The target is an AsnC family transcriptional regulator from Actinomycetes.

Target sequence: MVQGYSARINPEAVGHLLSAFVAITPLDPSQPDDAPARLEHIEEVESCYSVAGEESYVLLVRVASARALEDLLQRIRTTANVRTRSTIILNTFYSDRQHIP

Starting minibinder sequence: SHLHLSRKEVKRDAKKIRKLAKKAKKNGDKGAQKEAQKYFNILVEVAAQSPYISFDPNAFRNNFRRAVEAGSLGGVKFLLDLVLFIMFYQ

Predicted starting complex, target first:
């Protein structure tokens, strides 16, 4: 099969990866806010953003299944001592677009 | 309003949805497609009540329709597993 008359292959189209935004908030605000550093080693956490609003950070995560997501959320909660609020992403229509003014 | 299904009812409905999707694939049965969608939409409404995990109900319904129309039993299973996860996650 001819693969690659497109220069980019969306890995999600090859297999079902489950993506989610995971908003996190420290459980103990009296402690140092070091969640990004604590989570950096977790490979399933693809991105971490400091956000304005009620939560402190939003993570983009990718896992193979709903079970793996459940396990990852527990790891995030215990590793960074945070509560989580998840939003499931079914489709990614575009991402990582370059825009040069 | 609040729609409630027991865990037993949910598992029974999920099993029925999978059987209907398989029938739709085998026979091109549009009636089975519509019935599978009807049951799936009920599960989506229950899952939408989750206080813990957010999702777009229209996206779920549309992805399910496309999976059944394409005969993608793997896609049907994926969406069912995900809806059940959302429904029962604490």
């Amino acid at each position: 099969m001819v693969q690659g008359y497109s220069a980019r292959i969306n890995p999600e189209a090859v297999g079902h990866l489950l993506s989610a935004f995971v908003a996190i908030t420290p459980l103990d605000p009296s402690q140092p806010d070091d969640a990004p550093a604590r989570l950096e080693h977790i490979e399933e956490v693809e991105s971490c953003y400091s956000v304005a609003g009620e939560e402190s950070y939003v993570l983009l995560v990718r896992v193979a299944s709903a079970r793996a997501l459940e396990d990852l959320l527990q790891r995030i909660r215990t590793t960074a001592n945070v509560r989580t609020r998840s939003t499931i992403i079914l489709n990614t229509f575009y991402s990582d677009r370059q825009h040069i003014p | 309003s609040h729609l409630h299904l027991s865990r037993k009812e949910v598992k029974r409905d999920a099993k029925k949805i999978r059987k209907l999707a398989k029938k739709a694939k085998k026979n091109g049965d549009k009636g089975a497609q519509k019935e599978a969608q009807k049951y799936f939409n009920i599960l989506v409404e229950v899952a939408a009540q989750s206080p813990y995990i957010s999702f777009d109900p229209n996206a779920f319904r549309n992805n399910f329709r496309r999976a059944v129309e394409a005969g993608s039993l793997g896609g049907v299973k994926f969406l069912l597993d995900l809806v059940l996860f959302i429904m029962f996650y604490q």

All structures and binding effects described here are computed estimates, and it would take experiments to confirm them.

## Position 85

What does F85->L do in the binder's fourth helix?

It ranks higher than the start and becomes the template, the design on which further changes are made. Leucine keeps phenylalanine's contacts with target A66, L69 and E70, so a smaller nonpolar group may fit this helical patch better. Binder I53 and F55 gain contacts with target S86 and I88, respectively, while binder N63 loses its hydrogen bond to target N91 and binder L79 leaves target L90.

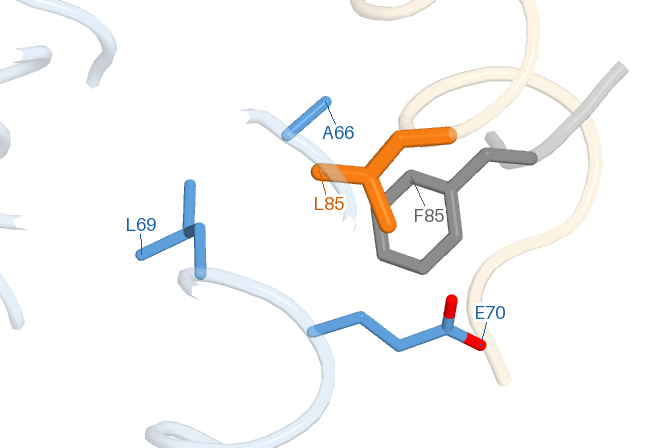
F85->L beside target A66, L69 and E70, with the old side chain gray, the new one orange and target residues blue. Each close-up shows one of several predicted models, with close polar atoms joined by dashes; the description keeps to bonds found in a majority of the models.

## Positions 60 and 82

How does F60I's position pair with 82 in the double change F60->I + L82->F?

The variant scores far below the template. Binder F60 lay against target I88 and L90, and binder L82 against target L18 and I88; now the binder cannot be placed reliably. A ring at 82 may crowd the interface, but this step cannot separate the two changes.

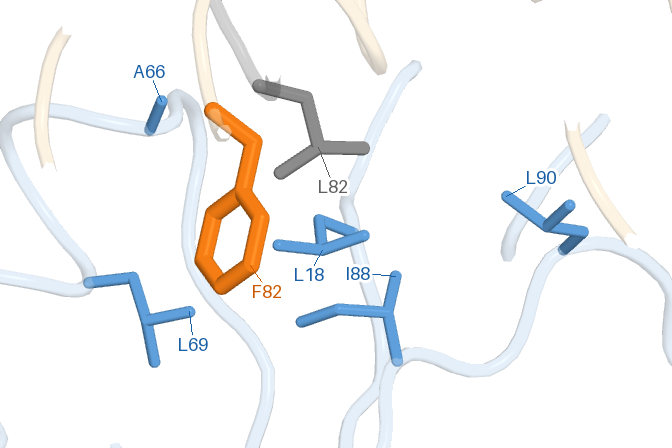
L82->F among target L18, A66, L69, I88 and L90.

## Positions 75 and 82

What comes of G75->L + L82->M?

The variant is expected to be a much weaker binder. Binder G75 had no lasting contact, whereas L82 met the target's L18 and I88. No dependable bound arrangement emerges, and either change could be responsible.

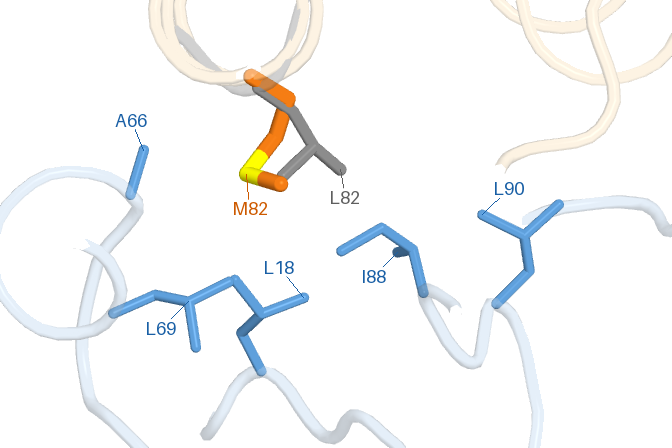
L82->M near target L18, I88 and L90.

## Position 53

How does the loop change I53->V fare?

It ranks far lower. Isoleucine rested on target strand residues S86 and I88, and with valine the binding mode becomes uncertain. Valine is one carbon smaller and may lack the reach this position needs.

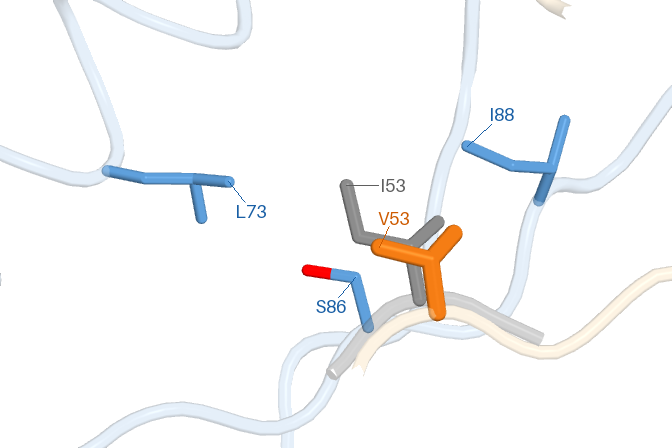
I53->V with target L73, S86 and I88.

## Positions 60 and 79

What happens with F60->V + L79->Y?

The pair comes out ahead in the prediction, and both changes enter the template. Binder V60 keeps contact with target L90 but gives up I88. Binder Y79 grazes target L90, where leucine had no steady contact, and binder A59 now settles against it too. Repacking around that leucine may explain the gain, though neither change can be credited alone.

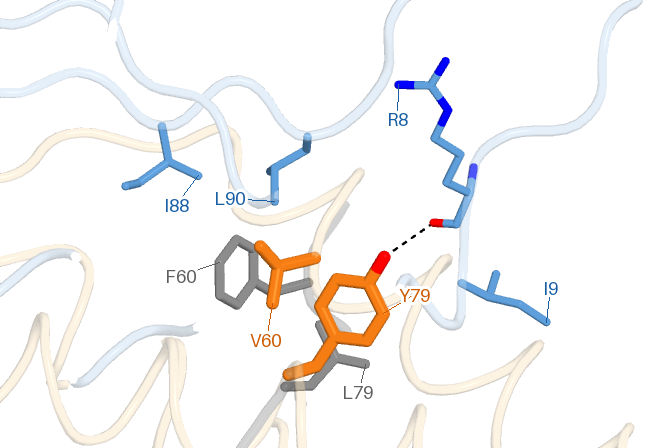
F60->V + L79->Y with target R8, I9, I88 and L90.

## Position 60

Where does V60->L leave the design?

It is predicted to stabilize the complex and is carried forward. Like valine, leucine sits against target L90, and binder N63 gains a hydrogen bond to that residue's backbone. Leucine is longer and better suited to a helix, which may help seat the binder's third helix.

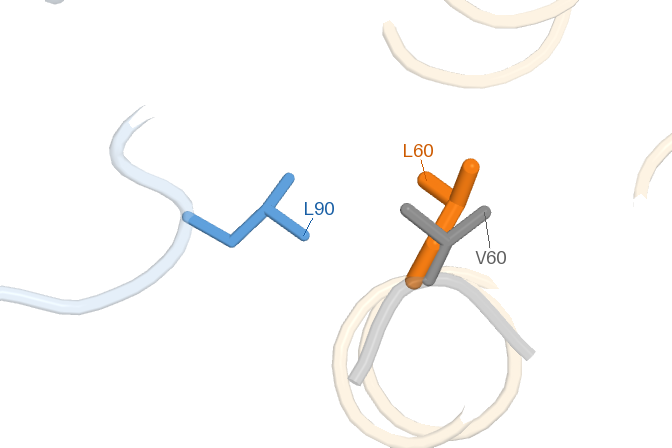
V60->L beside target L90.

## Position 64

Does F64->M, further along that helix, matter?

It ranks about level, so the template keeps F64. Neither side chain makes steady contact with the target, which probably explains the tolerance.

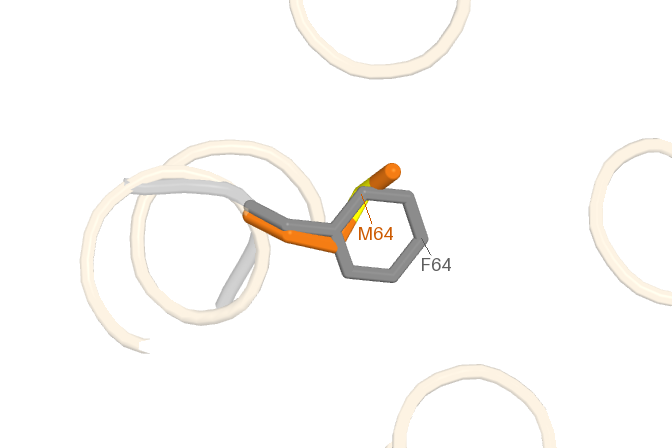
F64->M, with no target residue close enough to draw.

## Position 53 again

What is the effect of I53->H?

It scores about the same as the template and is not adopted. Histidine trades packing against target S86 and I88 for a hydrogen bond to S86. Binder Y89 shifts from target L73 and R77 to E70, while the backbone of binder Q90 bonds to target R77. The new contacts may offset the lost ones.

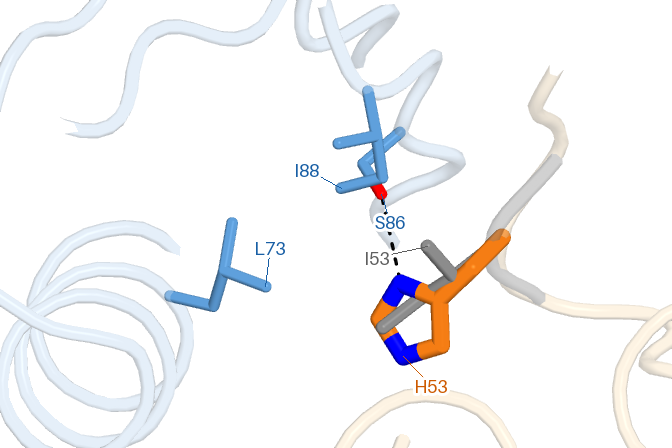
I53->H with target L73, S86 and I88.

## Position 85 again

How does the positive charge of L85->K affect the design?

It comes out behind in the prediction. Lysine still touches target A66 and E70 and forms a salt bridge with E70, but loses L69. Binder L82 and Y89 add contacts with target A66 and E70, respectively. Nonpolar packing seems to be worth more here than a charge pair.

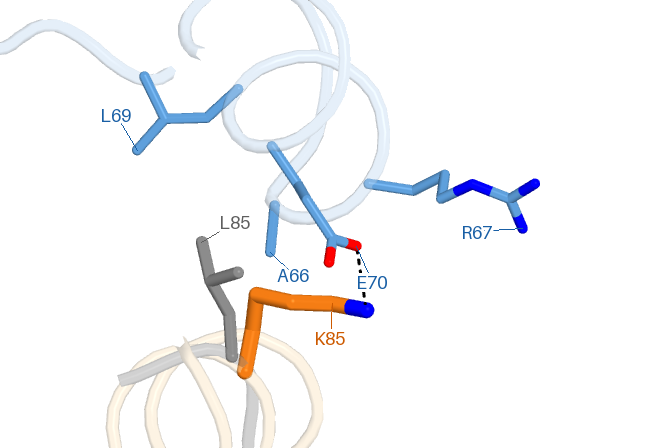
L85->K facing target A66, R67, L69 and E70.

## Positions 59 and 82

What about A59->V + L82->M?

This step ranks lower. Binder V59 stays on target L90, and binder M82 adds target L90 to the existing contacts with L18 and I88. Binder Y89 also reaches target E70, but binder N63 loses its bond to the target's L90 backbone. Extra bulk from either change may disturb the fit there.

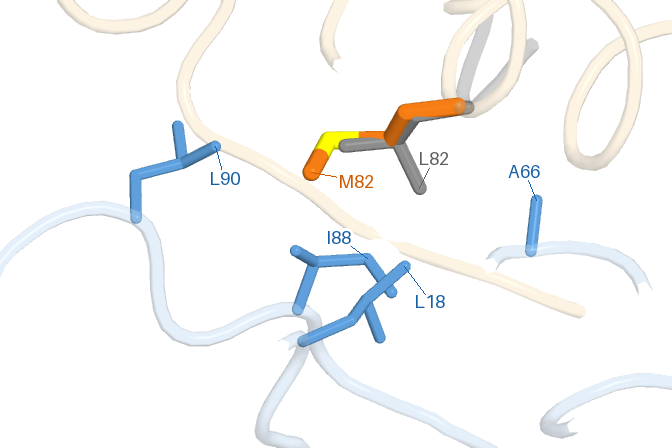
L82->M among target L18, A66, I88 and L90.

## Position 63

How does N63->Y compare with the template?

It is expected to be a weaker binder. Asparagine formed hydrogen bonds with target N91 and the L90 backbone. Tyrosine leans on both residues but bonds only to N91, and binder A59 loses touch with target L90. The small amide apparently suits this loop better than a large ring.

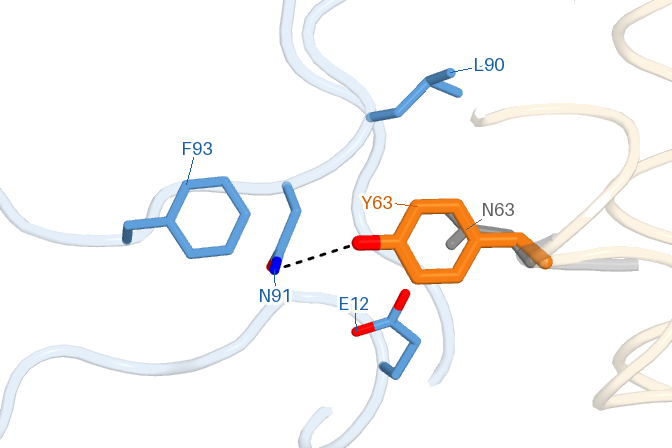
N63->Y with target E12, L90, N91 and F93.

## Position 75

What does adding a side chain through G75->T do?

The ranking is essentially unchanged, and glycine stays. Glycine only brushed target H16, while threonine presses against it and forms a hydrogen bond. Binder Y89 also picks up target E70. These extra contacts bring no clear predicted benefit.

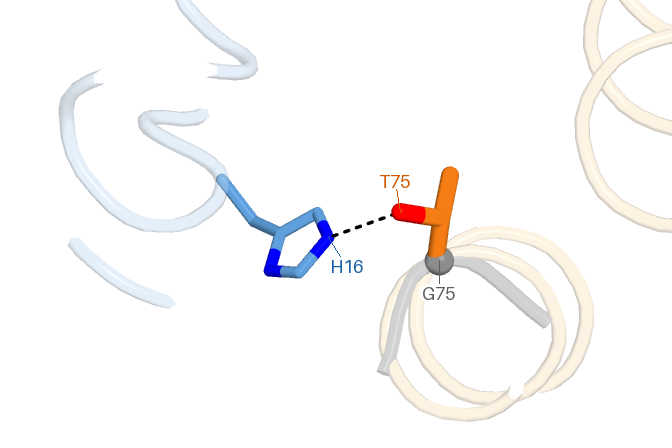
G75->T beside target H16.

## Positions 25 and 56

What follows from K25->A + D56->G?

The pair is predicted to destabilize the complex. The contacts do not explain why: before and after, binder position 25 has no steady partner on the target and 56 only skims target L90. Glycine may loosen the binder's loop, but its effect is not isolated.

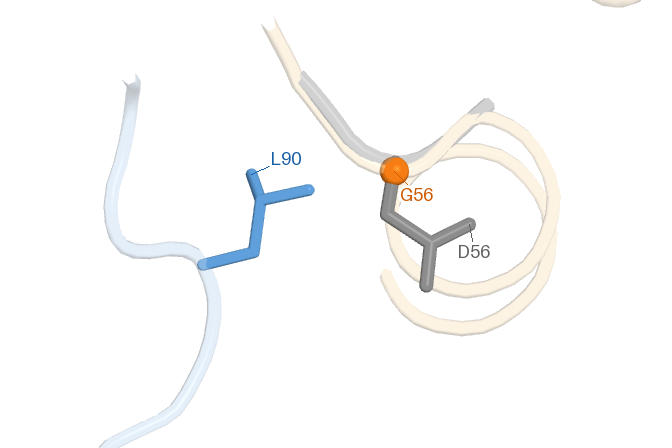
D56->G near target L90.

## Position 73

Does L73->H in the binder alter the prediction?

It comes out roughly even, and the template stands. Leucine had no persistent target contact, and histidine only just reaches target E12, probably too lightly to matter.

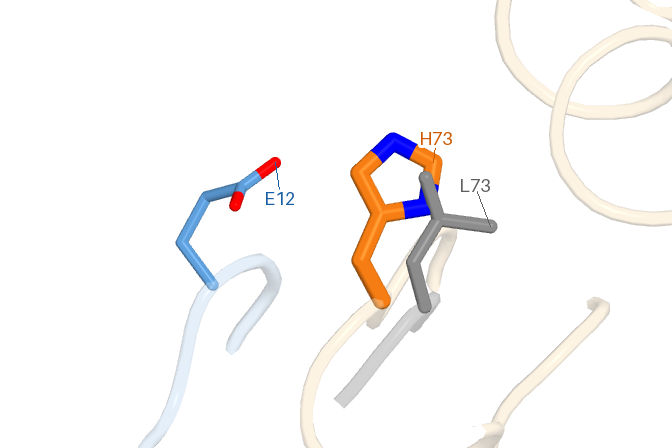
Binder L73->H near target E12.

## Position 41

And N41->D, in the binder's second helix?

It scores on a par with the template and is not kept. Neither residue engages the target steadily, so the added charge appears to have little bearing on the interface.

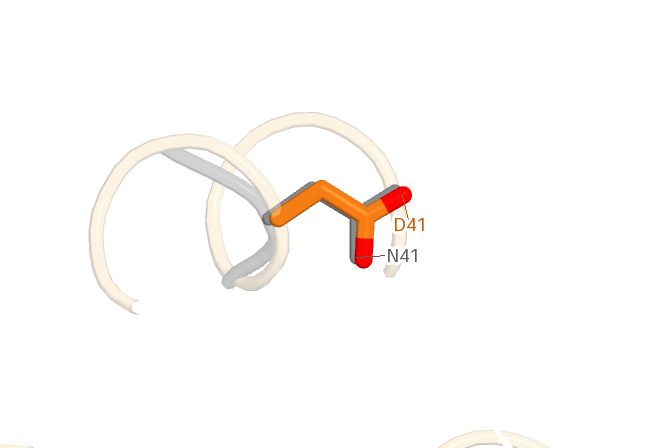
N41->D, with no target residue near enough to show.

## Position 81

Where does D81->W rank?

It ranks far below the template. Aspartate and tryptophan both make only glancing contact with target A66, leaving the drop unexplained by contacts. Added bulk or lost charge might affect how the binder's fourth helix sits.

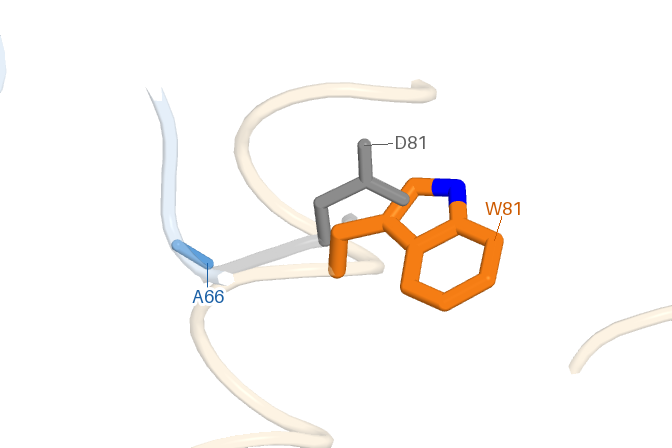
D81->W near target A66.

## Position 56

What does D56->Y do as a single change?

It comes out behind in the prediction, although the faint contact with target L90 persists. Both variants that replace binder D56 rank lower, which suggests that aspartate may help shape the binder's loop.

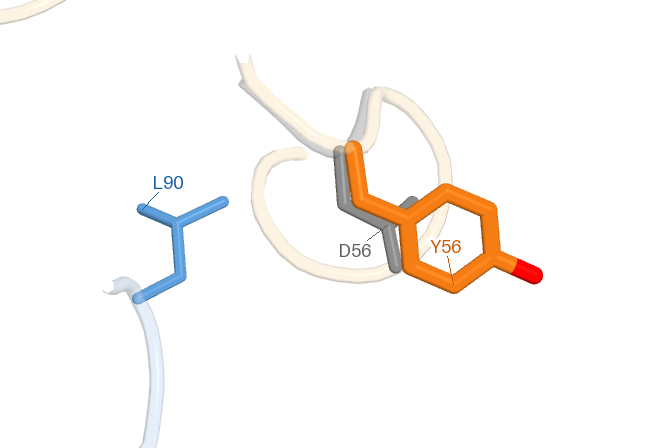
D56->Y near target L90.

## The overall picture

Which design ranks highest, and what does this target want from a binder?

The best is the template from the sixth step, which scores far above the start and differs from it by F60->L + L79->Y + F85->L.

Its sequence: SHLHLSRKEVKRDAKKIRKLAKKAKKNGDKGAQKEAQKYFNILVEVAAQSPYISFDPNALRNNFRRAVEAGSLGGVKFYLDLVLLIMFYQ

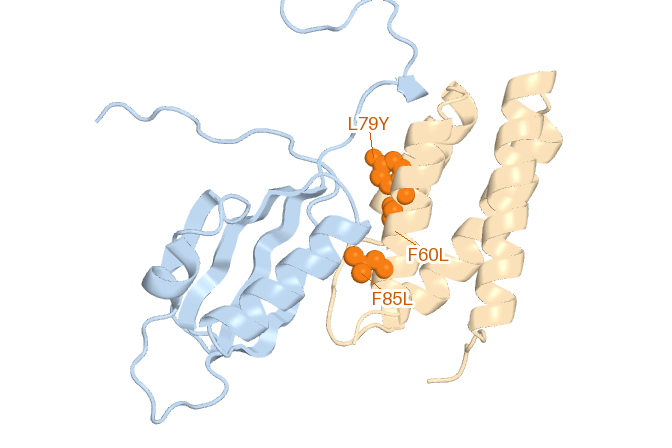
The final complex, with the target pale blue, the binder pale orange and side chains that differ from the start as orange spheres.

The predictions favor a binder loop that pairs with the target's strand through backbone hydrogen bonds, from binder Y52 to target S86 and from binder S54 to target S86 and I88. Binder I53 and F55 cover target I88. Histidine is tolerated at 53, but the shorter valine is not.

Around this pairing, they favor medium-sized nonpolar side chains: binder L60 on target L90, binder L82 on target L18 and I88, and binder L85 on target A66, L69 and E70. At binder position 63 they prefer asparagine, bonded to target L90 and N91. Binder A59 also rests on target L90, binder F78 covers target H16, L17 and L18, and binder Y89 meets target L73 and bonds to R77.

In the binder, the predictions argue against lysine at 85, tyrosine at 56 or 63, and especially tryptophan at 81. Every replacement of L82 also ranks lower, though always alongside a second change. Added contacts alone are a poor guide to which design is expected to bind more strongly.